Scientist: The target is a DUF5659 domain-containing protein from an uncultured bacterium: MKIITKDLFEASYLMSQGMQLQNVSGDNQTVLFQFEGAEELSVLKSKYEKGRAEANVRQFRNSMNYLKDILFSKLRKHKTEEYAWDADNRRF

The starting design is a 64-residue minibinder: QNLKRYPVSPWMSPASEATVKRIGGEVLANASPEDNVPGEDGVSDKEAAREIVDFYEAVLAAKQ

Where does it sit?

Colleague: All the structures and binding effects we discuss are computed predictions, and none is a measurement. The binder lays two helices and neighboring loops across a mostly helical site. Its first helix meets target residues including Phe9, Tyr48, Val57 and Phe60, while the second reaches Arg58, Arg61, Met64 and Lys68. The binder's N-terminal loop lies against target Lys6, Leu71 and Leu75.

Scientist: The first round tries Leu3→Ile in that loop. What happens?

Colleague: Predicted binding is about the same. Neither isomer keeps a steady contact with the target, so moving the side-chain branch probably matters little. Binder Pro7 picks up target Phe72, but the starting design remains the running best.

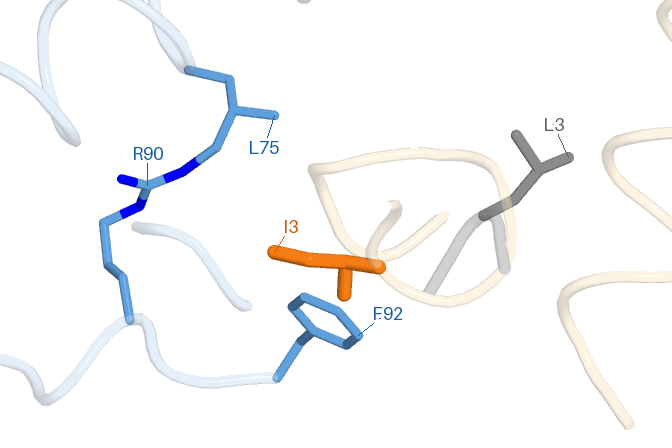
Leu3→Ile with the old binder laid onto the new pose, showing the old side chain in gray, the new one in orange, and target Leu75, Arg90 and Phe92 in blue. The close-ups each come from a single predicted structure, whose polar contacts are dashed; the text follows the consensus of the predictions, so the two can differ.

Scientist: What about Ala15→Val, in the first helix?

Colleague: No real change in affinity is expected, so alanine stays. It rests against target Tyr48 and Glu49, whereas valine touches only Tyr48. Elsewhere, binder Trp11 gains a backbone hydrogen bond with target Leu8, while binder Ser16 loses one to Tyr48. The gains and losses may cancel.

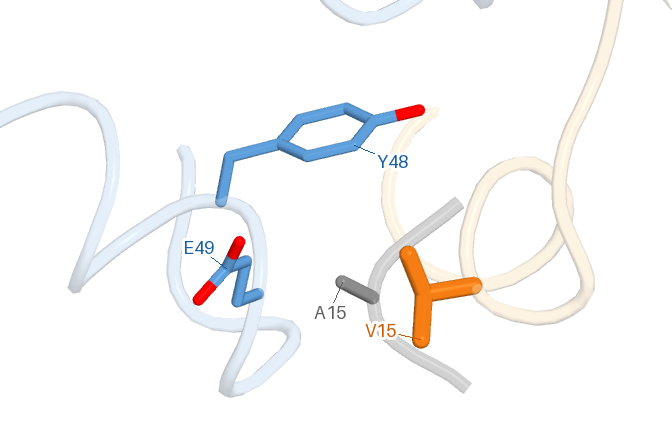
Ala15→Val beside target Tyr48 and Glu49.

Scientist: And Tyr6→Phe, back in the N-terminal loop?

Colleague: It is predicted to bind about as well, and is not kept. Without its hydroxyl, the ring contacts target Phe72 instead of Leu75, trading one hydrophobic partner for another. Binder Pro7 and Val8 also find new contacts, to no evident benefit.

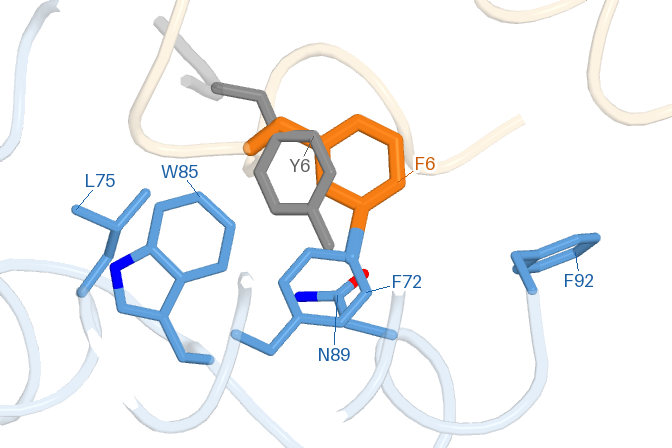
Tyr6→Phe with target Phe72, Leu75, Trp85, Asn89 and Phe92.

Scientist: How does Ala48→Val fare in the second helix?

Colleague: Modelled binding is level with the running best, which stands. Both side chains lie against target Val57, Arg58 and Arg61. Binder Asp41 gains salt bridges to both arginines, while binder Val43 trades its Arg61 contact for a backbone hydrogen bond to Arg58. There seems to be room for valine, but no reward.

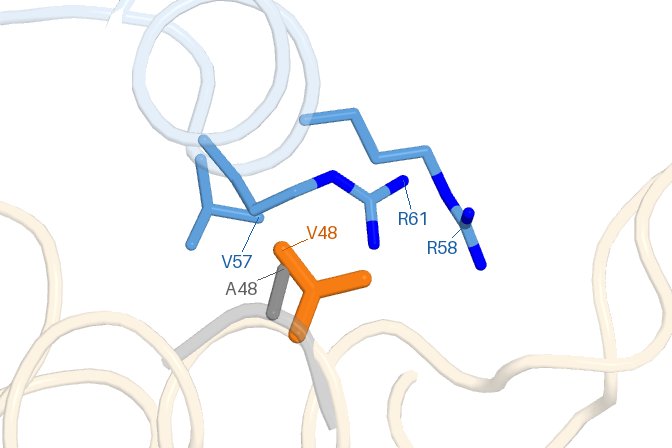
Ala48→Val with target Val57, Arg58 and Arg61.

Scientist: What does Pro10→Met do in the N-terminal loop?

Colleague: It leaves expected affinity essentially unchanged and is set aside. Proline has no lasting target contact, while the longer methionine reaches target Leu71, and binder Ser9 gains a hydrogen bond to the backbone of target Gln29. Apparently this added hydrophobic contact is not enough to matter.

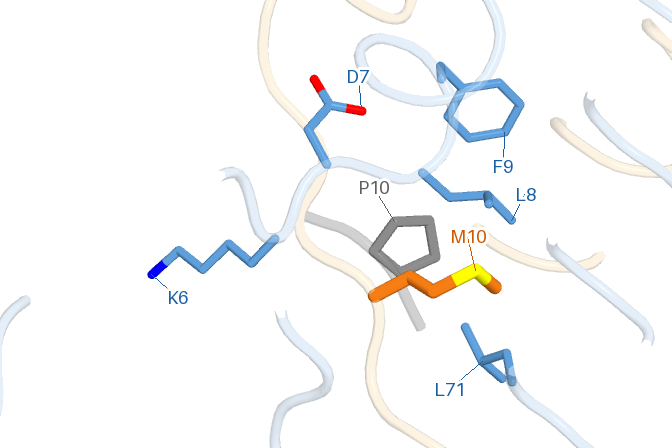
Pro10→Met with target Lys6, Asp7, Leu8, Phe9 and Leu71.

Scientist: And Pro10→Asp at the same position?

Colleague: That design is predicted to bind more tightly and becomes the running best. Where proline had no steady partner, aspartate lies against target Lys6 and forms a salt bridge with it. Binder Trp11 leaves Lys6, makes a backbone-to-backbone hydrogen bond with target Leu8, and takes over target Leu71 from binder Val8. Binder Pro7 also meets target Gln29. Since methionine removes the proline too without helping, the charge pairing is a likelier explanation than a freer backbone.

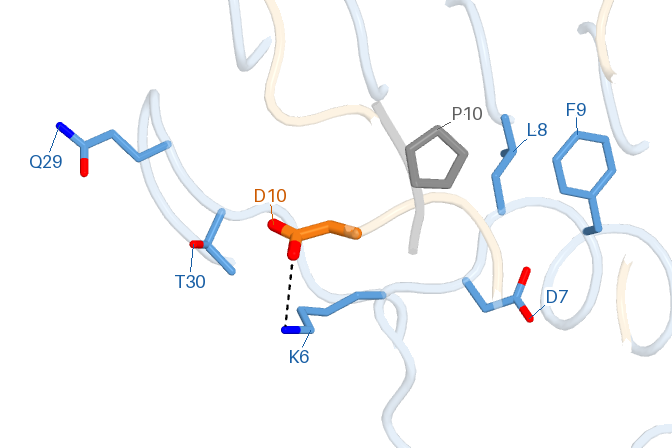
Pro10→Asp with target Lys6, Asp7, Leu8, Phe9, Gln29 and Thr30.

Scientist: With Asp10 carried forward, what comes of Ser13→Leu, just before the first helix?

Colleague: It is expected to be a much weaker binder, so serine stays. Serine hydrogen-bonds to target Asp7 through both its backbone and its side chain. Leucine still touches Asp7 but makes neither bond. The likely cost is that a carboxylate loses its polar partners and gets a bulky hydrocarbon neighbor instead.

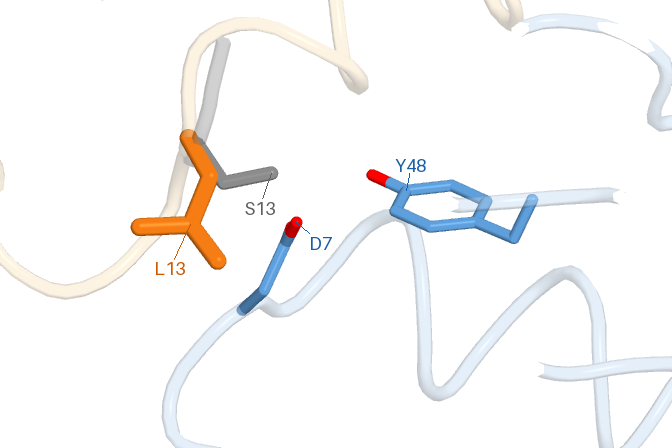
Ser13→Leu beside target Asp7 and Tyr48.

Scientist: What about Ser44→Glu, in the loop leading into the second helix?

Colleague: Predicted affinity hardly moves, and the substitution is dropped. Serine only grazes target Arg58, whereas glutamate forms salt bridges with Arg58 and Arg61. Binder Val43 loses its contact with Arg61, however. That loss, or the cost of desolvating and ordering a flexible charged side chain, may offset the new pairing.

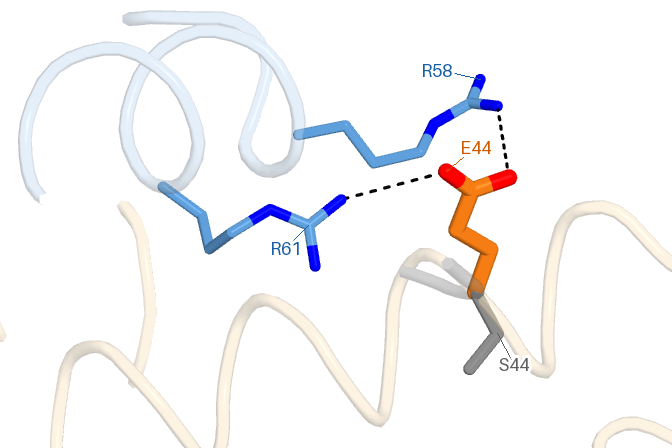
Ser44→Glu with target Arg58 and Arg61.

Scientist: And Pro33→Glu, in the stretch between those helices?

Colleague: The prediction is again for similar binding, so proline remains. Neither residue has a steady target partner, which probably leaves the added charge with little to act on.

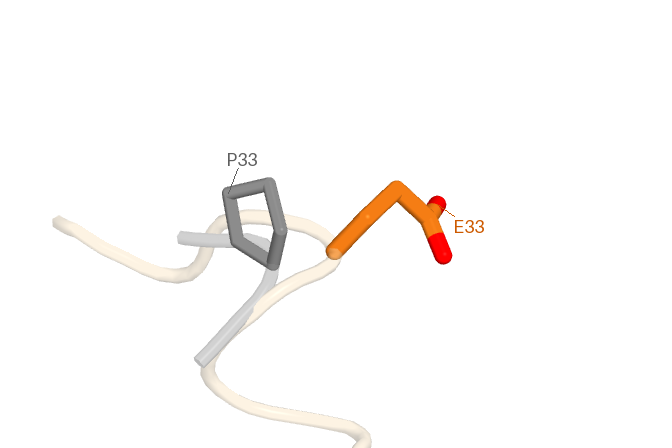
Pro33→Glu, with no target residue close enough to be drawn.

Scientist: How does Val20→Phe do in the first helix?

Colleague: It is predicted to bind more weakly, and valine is retained. Valine nestles against target Phe9, but phenylalanine holds no steady target contact at all. One might picture the two rings stacking, yet the larger side chain seems not to fit where valine does.

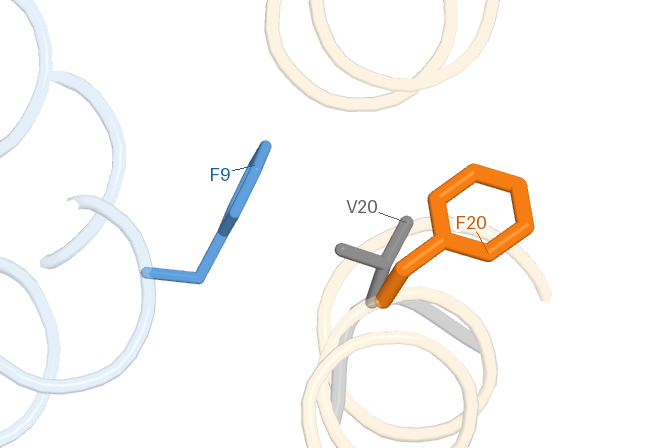
Val20→Phe with target Phe9.

Scientist: The next round returns to binder position 10 with Asp10→Trp. What is the result?

Colleague: This is expected to be a weaker binder than the running best, so aspartate stays. Tryptophan still lies against target Lys6 but cannot form the salt bridge. Taken with proline and methionine, it suggests that the negative charge matters more here than size or simple contact.

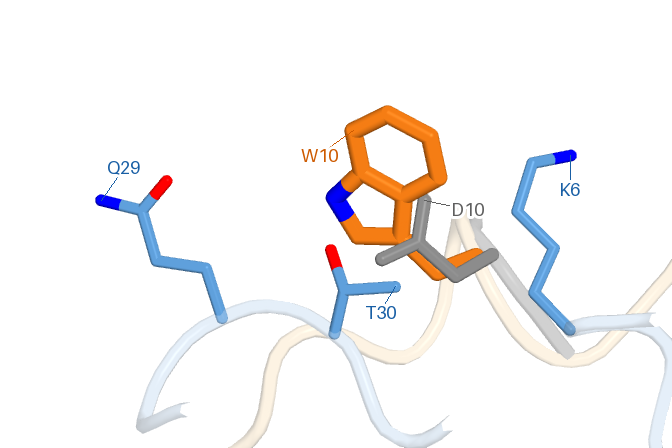
Asp10→Trp with target Lys6, Gln29 and Thr30.

Scientist: What happens with Ala18→Gly, in the first helix?

Colleague: Computed binding is much the same, and alanine is kept. Its methyl group touches target Gly51, and glycine gives up that contact. Glycine also tends to destabilize helices, but neither drawback registers here, so the contact appears dispensable.

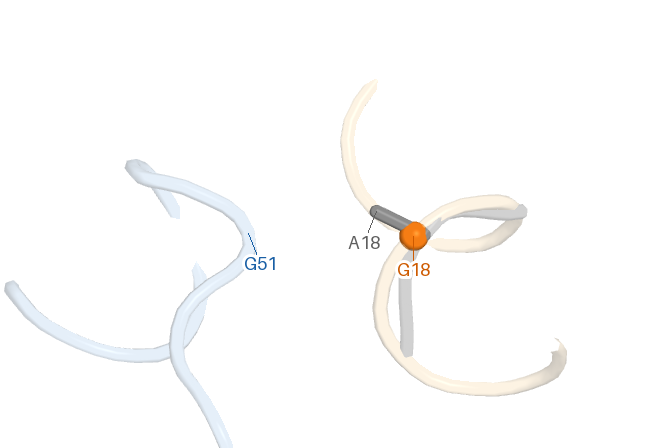
Ala18→Gly near target Gly51.

Scientist: And Gly39→Trp, in the connecting loop?

Colleague: Expected affinity is comparable, so the running best holds. Glycine just brushes target Arg58, while tryptophan settles against it. Aromatic rings can pair favorably with arginine, and the contacts do not explain why this one brings no gain.

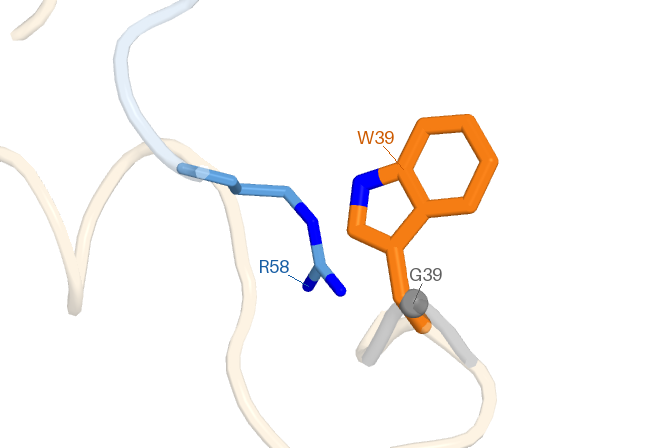
Gly39→Trp beside target Arg58.

Scientist: What about Asp45→Asn, early in the second helix?

Colleague: It is expected to be a stronger binder and becomes the running best. Aspartate touches target Val57 and Arg58 and forms a salt bridge with the arginine. Asparagine keeps only the Val57 contact, so the contacts alone do not account for the gain. One possibility is that a neutral amide is cheaper to shield from water beside a hydrophobic valine than a carboxylate is.

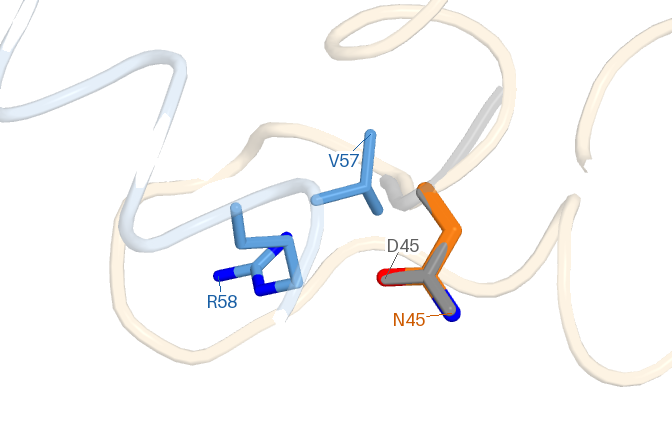
Asp45→Asn with target Val57 and Arg58.

Scientist: With Asp10 and Asn45 in place, how does Phe55→Met fare farther along that helix?

Colleague: The variant is predicted to bind more weakly and is discarded. Methionine reaches the same target residues as phenylalanine: Leu8, Phe9, Met64 and Lys68. Binder Trp11 even adds target Leu75. The partners therefore do not explain the loss, though a broad, rigid ring plausibly fills this patch better than a thin, flexible chain.

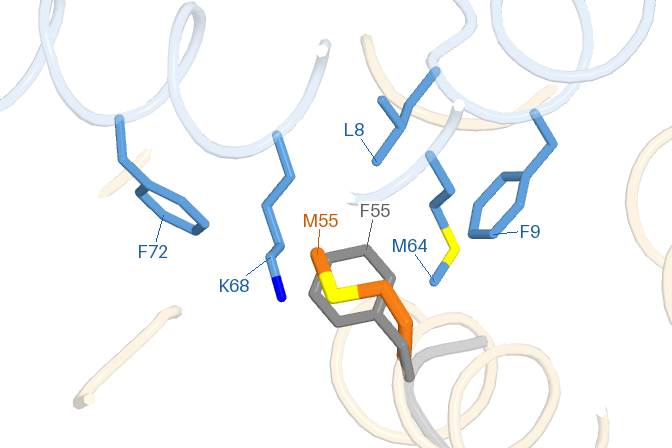
Phe55→Met with target Leu8, Phe9, Met64, Lys68 and Phe72.

Scientist: And Met12→Ala, in the N-terminal loop?

Colleague: Weaker binding is predicted, so methionine stays. Both residues touch target Phe9, but a lone methyl presumably covers much less of the ring. Binder Trp11 again picks up target Leu75 without making up the difference.

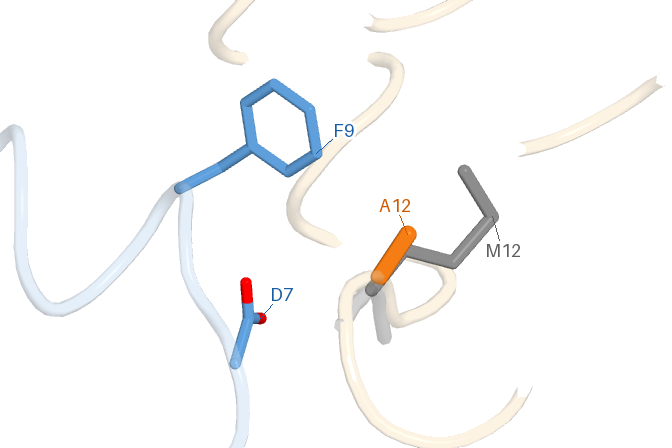
Met12→Ala with target Asp7 and Phe9.

Scientist: What does Ile23→Thr do in the first helix?

Colleague: It is expected to bind about equally well and is not adopted. Threonine preserves isoleucine's contacts with target Ala55, Val57 and Phe60. Both branch at the beta carbon, which may let the smaller, more polar residue sit in much the same way.

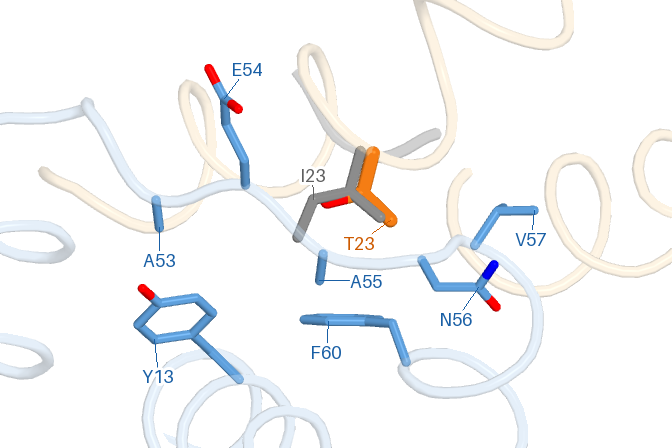
Ile23→Thr among target residues including Ala55, Val57 and Phe60.

Scientist: Which design comes out best overall?

Colleague: The one carrying Pro10→Asp + Asp45→Asn. It is predicted to bind far more tightly than the starting design, and its interface is modelled with confidence.

Its sequence is: QNLKRYPVSDWMSPASEATVKRIGGEVLANASPEDNVPGEDGVSNKEAAREIVDFYEAVLAAKQ

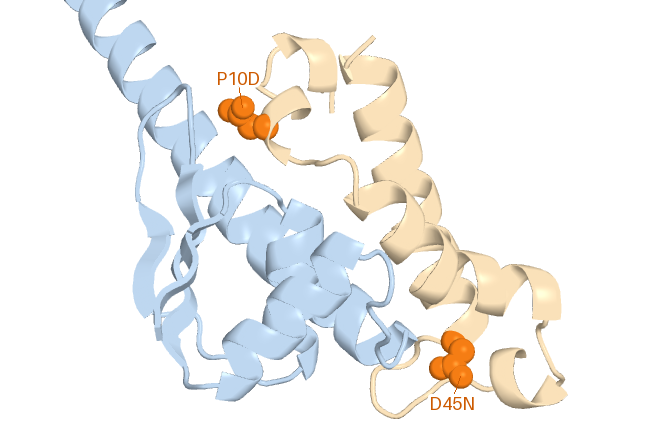
The whole final complex, with the target in pale blue, the binder in pale orange, and the side chains from Pro10→Asp + Asp45→Asn as orange spheres.

Scientist: So what does this target want from a binder?

Colleague: The predictions favor specific polar partners near the target's N-terminus: an aspartate at binder position 10 for target Lys6, and a small hydrogen-bonding serine at position 13 for target Asp7. Around target Phe9 they favor well-fitted hydrophobic side chains, with a long methionine at binder position 12, a compact valine at 20 and an aromatic ring at 55. Beside target Val57, they prefer neutral asparagine to aspartate at binder position 45.

Binder Trp11, Ser16, Arg22, Glu51 and Ile52 also take part in the modelled interface, though no round tests them. Positions 15, 18, 23 and 48 tolerate the modest changes tried.

The predictions argue most strongly against a bulky nonpolar residue at 13, and also against enlarging 20, trimming 12, or giving up the ring at 55 or the charge at 10. Extra contacts with target Arg58 and Arg61 bring no expected gain, so the value of a salt bridge on this target appears to depend on where it sits.